# Editing a minibinder against a diguanylate cyclase

Our target was a diguanylate cyclase from Oceanospirillaceae: MAEINHLKDKLQHQATHDVLTGLYNRRFLEEQAEKVFTDFTNSPISILMIDIDHFKKVNDKFGHKTGDDVLQLLAKVMTDERDNNDIVCRYGGEEFLILLPHHPSEQGYQKAEHIRIQYEREVAARFPEAKENSISIGLATSPNNGISFDAAYQAADKALYAAKHSGRNRTIMADATPKKI

We began with this 64-residue minibinder: SEEEEERIRKRARKIIKEFIPLFKKNGKGDPEFYRELKQELMKAGADEEQAKSIVMVFKLKMEQ

Computed backbone of the complex, before any changes:
Amino acid sequence: MAEINHLKDKLQHQATHDVLTGLYNRRFLEEQAEKVFTDFTNSPISILMIDIDHFKKVNDKFGHKTGDDVLQLLAKVMTDERDNNDIVCRYGGEEFLILLPHHPSEQGYQKAEHIRIQYEREVAARFPEAKENSISIGLATSPNNGISFDAAYQAADKALYAAKHSGRNRTIMADATPKKI
Amino acid sequence: SEEEEERIRKRARKIIKEFIPLFKKNGKGDPEFYRELKQELMKAGADEEQAKSIVMVFKLKMEQ
Repeated sequence: MAEINHLKDKLQHQATHDVLTGLYNRRFLEEQAEKVFTDFTNSPISILMIDIDHFKKVNDKFGHKTGDDVLQLLAKVMTDERDNNDIVCRYGGEEFLILLPHHPSEQGYQKAEHIRIQYEREVAARFPEAKENSISIGLATSPNNGISFDAAYQAADKALYAAKHSGRNRTIMADATPKKI
Repeated sequence: SEEEEERIRKRARKIIKEFIPLFKKNGKGDPEFYRELKQELMKAGADEEQAKSIVMVFKLKMEQ
């Protein structure tokens, strides 16, 4: 009985986590986000969309082992900055997401900047070959940037795109979503 | 503390559950309804920014 329950726990963990980084995977994050956005008491809710700048270049110049190490470094920085209610996820290959219940936009921005600066410091210290690498961050906050995960995610993703196209290595907050007549 | 924040959220959930049928009985929320909801949330321990955010989510979800 104890061995079967241990196996069940291991298999459930593998189904919900990214093997390389140990973070939650995309599917699990999306399931939790529906619950988080359904509970009004989690408001305000901030979302950080994080992308590693020039990650293909890191892999091309320094090999996939260094790329994997950089992904693990970012995951550690994000986990070190989390509060107990924060949900940290590897959302894509080089894309990460943090769901921040109970974070107004200013607190979300402060956490984003802490992560960005700490990543820049840690990558320079631990990977001399990639020492100038950075991340870009898009921030959106519910309810102002939408009251569903999908709406807030789209706003954060748009802000991330703006961060990447205005010079990278920065955090951009989503604009307020105008109401339609 | 985290435990204190969770106790506040539990009280806030109870308040929200009590206000939903009041909203439906009256047909829609008026400014006094939302002011009373905000006041009850703050009495339960929510700070003003949190209470405003919860009321805005309540309004947007219940009025759609």

Let me set out the site. The binder's first helix lay against target D39, F40, T41 and H102. Its third helix shared target F40 and T41 and reached across the target's loop residues S43, P44, P104, P143 and I147.

Every structure and effect I describe came from a computer prediction of the complex, and none was measured. Each candidate was compared with the best design up to that point, the parent sequence. Residues belong to the binder unless I assign them to the target.

## Around target P143 and H102

The first candidate was M56L, in the third helix, where methionine rested on target P143. With this edit, affinity was predicted to stay about the same, so the parent sequence was kept. Leucine met the same proline, and either nonpolar chain apparently covered the ring adequately.

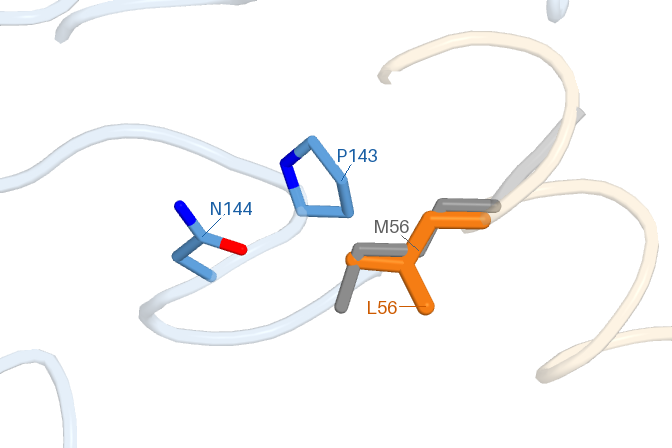
M56L beside target P143 and N144, with the old side chain gray, the new one orange and target residues blue. Only one of the repeated predictions is pictured each time, with dashes for its possible hydrogen bonds; the discussion ignores those that don't recur across predictions.

Next came S53D+M56R+F58L+L60N. In order, the original residues touched target S43 and P44, P143, F40, and I147. The combination seemed to diminish predicted affinity severely. No reliable pose emerged. Bringing charged and polar groups onto a largely nonpolar surface was a plausible cause, though I could not blame any single edit.

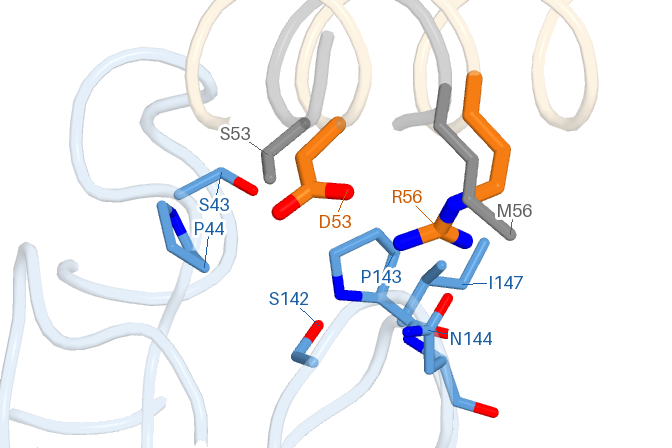
S53D and M56R, laid onto the earlier design's pose, near target S43, P44 and P143.

R9M+M56L paired the edit over target P143 with one in the first helix, where R9 lay against target T41 and hydrogen-bonded to target H102. This variant's modeled grip loosened. Methionine kept both neighbors but could not make the hydrogen bond. Since M56L alone had been neutral, R9M was the likely cause.

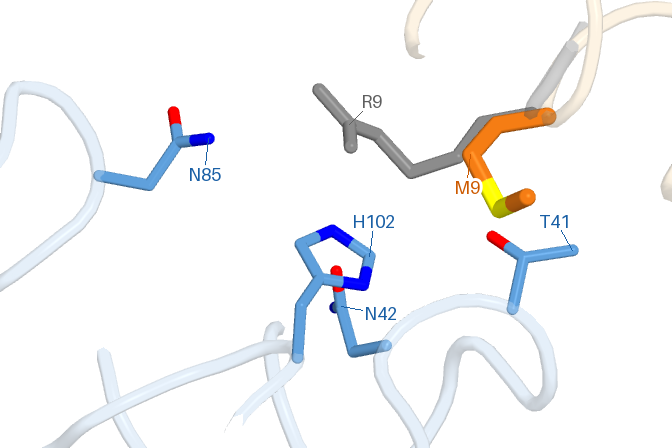
R9M near target T41, N42 and H102.

R9K replaced that same arginine, beside target T41 and H102, with lysine. The modeled complex suggested essentially unchanged binding, and the parent sequence stayed. Lysine left target H102, held on to target T41 and hydrogen-bonded to target N42. Perhaps a positively charged donor mattered more here than its exact partner.

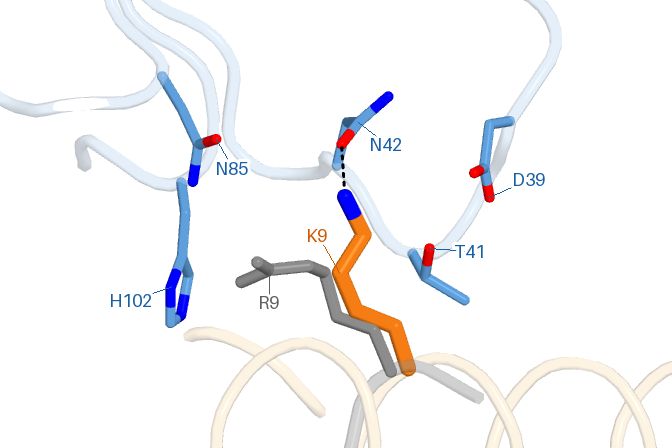
R9K among target T41, N42 and H102.

Then we had E5A+Q50R+M56L+V57A. E5 had no steady contact, Q50 grazed target T41, S43 and P44, M56 met target P143, and V57 sat against target F40 and P143. Predicted affinity increased, and this became the parent sequence.

L56 and A57 kept their positions' partners, while A5 stayed clear and R50 remained marginal. Elsewhere, E2 moved its hydrogen bond from target N84 to N85, R9 lost its bond to target H102, and E49 left target P104. Alanine at 57 may have let the helix settle more comfortably, but that edit was never isolated.

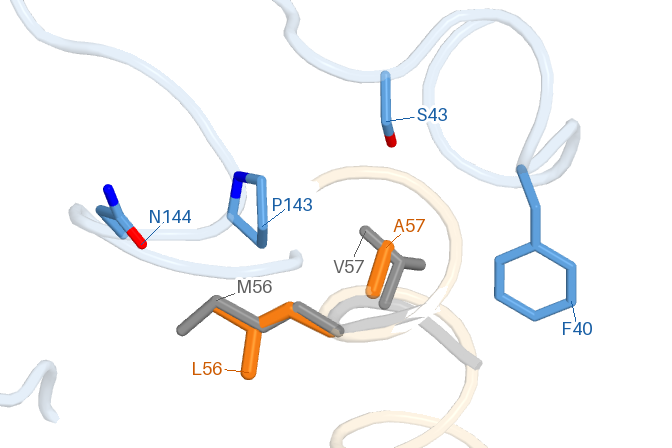
V57A and M56L by target F40 and P143.

## Around target D39 and F40

E2A+R50H+L56G+K61M changed the hydrogen-bond partner of target N85, a light contact with target S43 and P44, the cover on target P143, and the lysine lying across target F40 and I147. Together they seemed to cut computed affinity sharply. The binder could not be placed with confidence. Glycine, which has no side chain to pack and tends to destabilize helices, was one suspect.

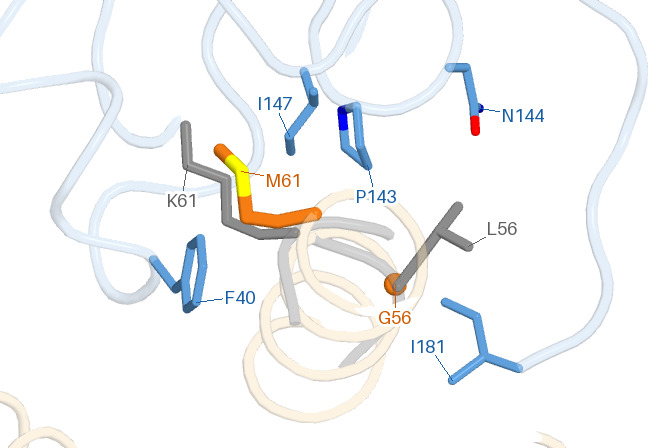
K61M and L56G near target F40, P143 and I147.

R13K altered the first-helix arginine that formed a salt bridge with target D39 and a hydrogen bond with target T41. The variant's predicted grip loosened greatly. Lysine kept the bridge and still touched target T41, but without the hydrogen bond. E2 also lost target N85, and R9 lost target T41. Charge alone apparently could not replace arginine's broad, flat guanidinium group.

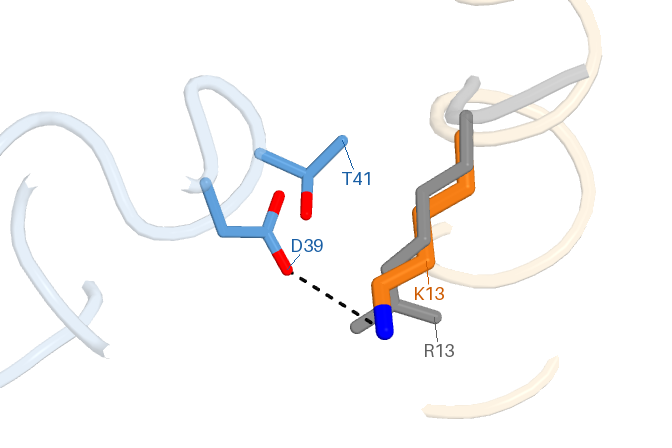
R13K with target D39 and T41.

In N26R+F58V, the asparagine had no steady target contact, while the phenylalanine leaned on target F40. The modeled complex suggested tighter binding, and both edits joined the parent sequence. Valine still met target F40, so an aromatic ring seemed unnecessary there, and R26 found no steady partner. The contacts did not reveal which edit helped.

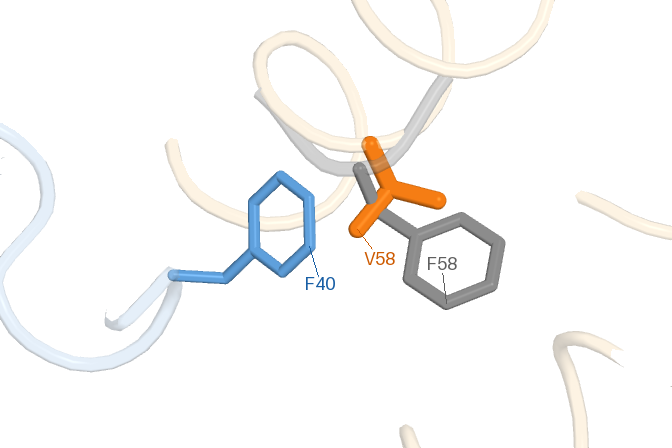
F58V against target F40.

R13K+I20M combined an edit at the arginine on target D39 and T41 with one at an isoleucine that just brushed target F40. Expected affinity fell steeply. K13 kept the salt bridge but no longer packed against target D39, and M20 made no lasting contact. E2 lost target N85, and R9 lost target H102. I suspected the lysine, given its earlier showing.

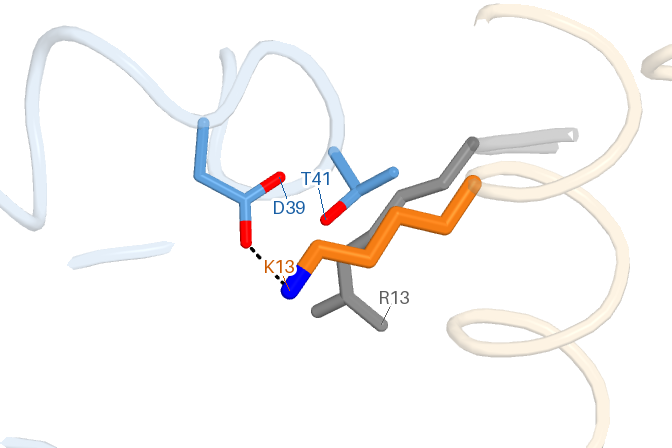
R13K beside target D39 and T41.

R9F+L56A+L60F+K61R spanned both contact helices: R9 touched target T41 and H102, L56 target P143, L60 target I147, and K61 target F40 and I147. The set seemed to diminish modeled affinity drastically. Without a trustworthy pose, I could only speculate that lost charge at 9, lost bulk at 56 or crowding near target I147 contributed.

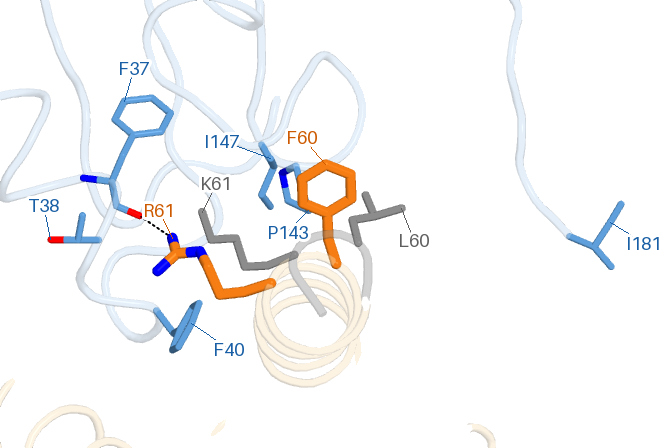
K61R and L60F near target F40 and I147.

R13K+A57I changed the partner of target D39 along with the alanine tucked against target F40 and P143. This variant's computed grip was far looser, and its placement was uncertain. Isoleucine may have been too large for the space, although R13K could have accounted for the loss unaided.

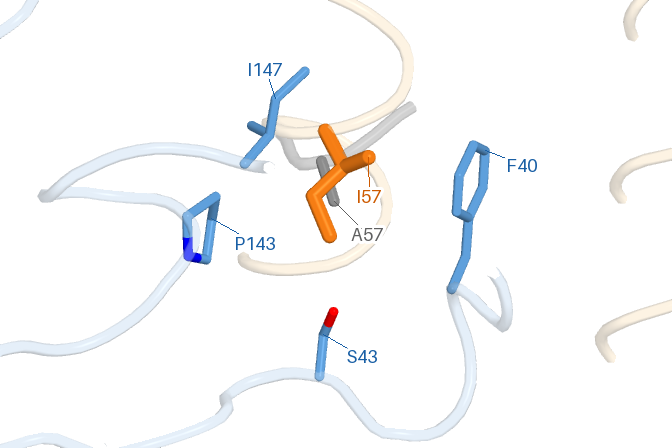
A57I amid target F40, S43 and P143.

R13K then came by itself, on the parent sequence that now carried N26R+F58V, where the arginine touched target D39 and T41. The modeled complex suggested much weaker binding. Again the salt bridge survived, while packing against target D39 disappeared, along with the links from E2 to target N85 and R9 to target H102. Arginine may have helped to position the whole first helix.

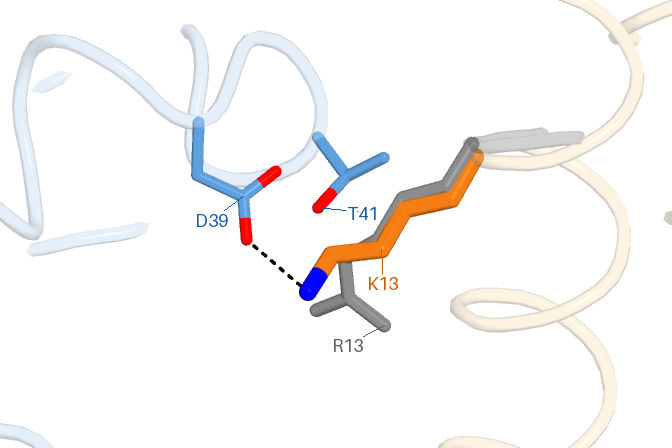
R13K facing target D39 and T41.

## The target's loops and the binder's helices

L56G, alone, removed the side chain that covered target P143. Predicted affinity dropped a long way. Glycine hardly reached the proline, and new hydrogen bonds between S53 and target S43 did not compensate. Since methionine and leucine had performed alike, this position probably needed nonpolar bulk, a good helix former, or both.

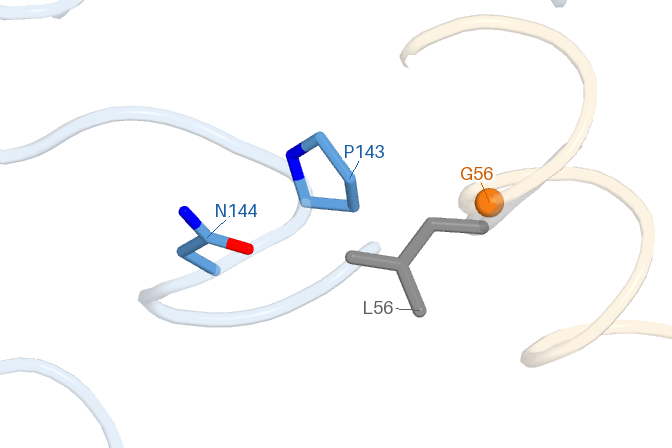
L56G beside target P143 and N144.

R9Q+Q64L edited the arginine on target T41 and H102 and the terminal glutamine that skimmed target I147. The pair seemed to diminish computed affinity. Yet Q9 hydrogen-bonded to target T41, N42 and H102, and L64 found target I181. Meanwhile, E2 switched back to target N84 and R13 stopped packing on target D39. Losing the charge at 9 would fit the earlier methionine and lysine results, but Q64L could have shared the blame.

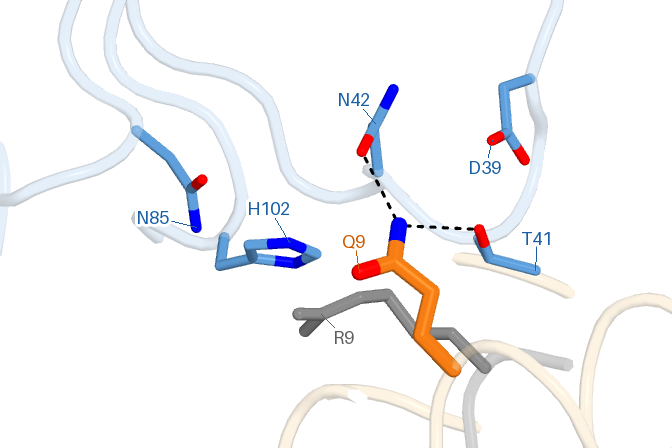
R9Q among target T41, N42 and H102.

S53E replaced a small third-helix serine nestled against target S43 and P44. The variant's modeled grip slackened severely. Glutamate kept only target P44, I54 lost target F40, and L60 gained target P143. A long, charged side chain in this close space may have pushed the helix out of position.

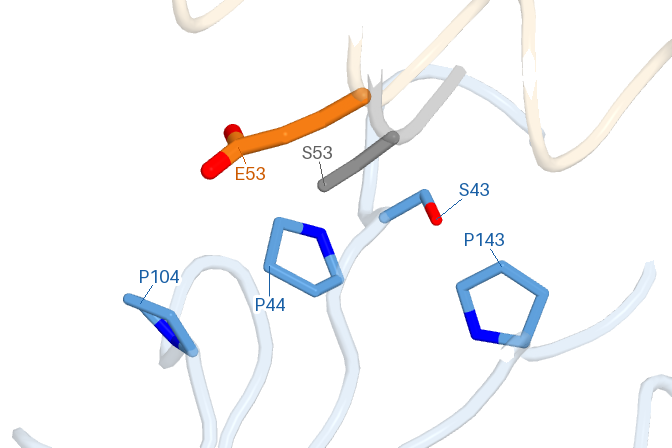
S53E near target S43, P44 and P104.

In E2N+R9I+R13K+I54V, the old residues respectively engaged target N85, target T41 and H102, target D39 and T41, and target F40 and T41. The modeled complex suggested far looser binding. N2 merely grazed target N84, I9 and V54 both lost target T41, and A57 left target F40, although K13 kept its bridge and R50 reached target H102. R13K could have explained the fall, so the other edits were hard to judge.

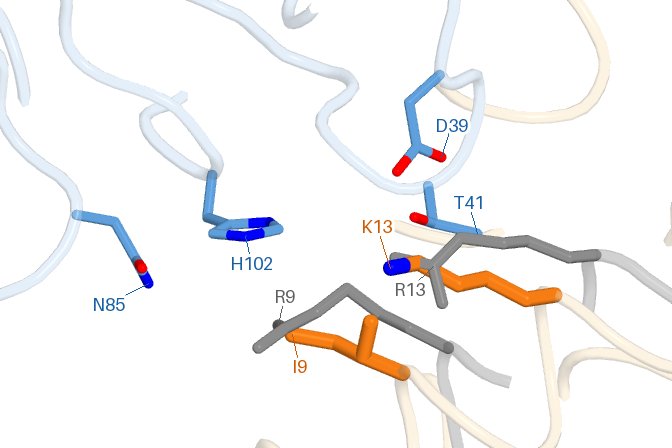
R13K and R9I near target D39, T41 and H102.

L37F lay in the binder's second helix, where leucine had no steady contact with the target. With this edit, affinity was predicted to increase, and the candidate became the parent sequence. Phenylalanine made no steady target contact either, while E2 lost its bond to target N85 and R13 its packing on target D39. The contacts did not explain the gain, though firmer packing within the binder was one possibility.

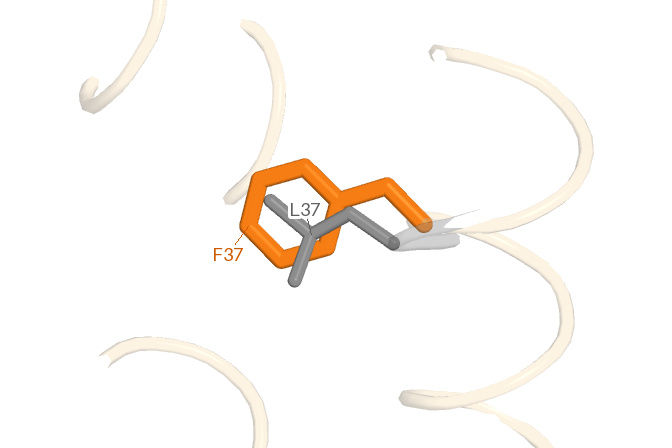
L37F in the binder, with no target residue close enough to be drawn.

## The interface as a whole

That candidate was the best overall. It carried E5A+N26R+L37F+Q50R+M56L+V57A+F58V and was predicted to bind far better than the starting design, with a confidently modeled interface.

Its sequence was: SEEEAERIRKRARKIIKEFIPLFKKRGKGDPEFYREFKQELMKAGADEERAKSIVLAVKLKMEQ

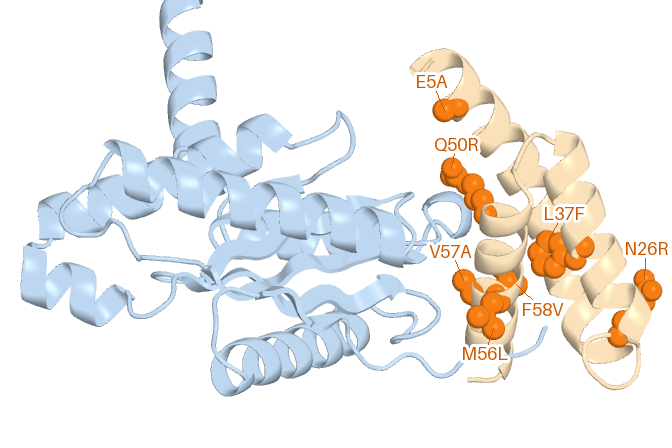
The final complex, with the target pale blue, the binder pale orange and side chains that differ from the start as orange spheres.

So what did this target want? On the polar side, the predictions favored arginine at 13, bridged to target D39, and a positive side chain at 9, near target T41 and H102. In the final model, R50 also hydrogen-bonded to the backbone of target T41.

On the nonpolar side, the favored design surrounded target F40 with I16, I54, A57, V58 and the long chain of K61, and set L60 against target I147. The predictions accepted leucine or methionine at 56, over target P143, and preferred the small serine at 53. Away from the interface, they favored phenylalanine at 37.

They argued most clearly against lysine at 13, glycine at 56 and glutamate at 53, and more tentatively, since those edits never came alone, against uncharged residues at 9.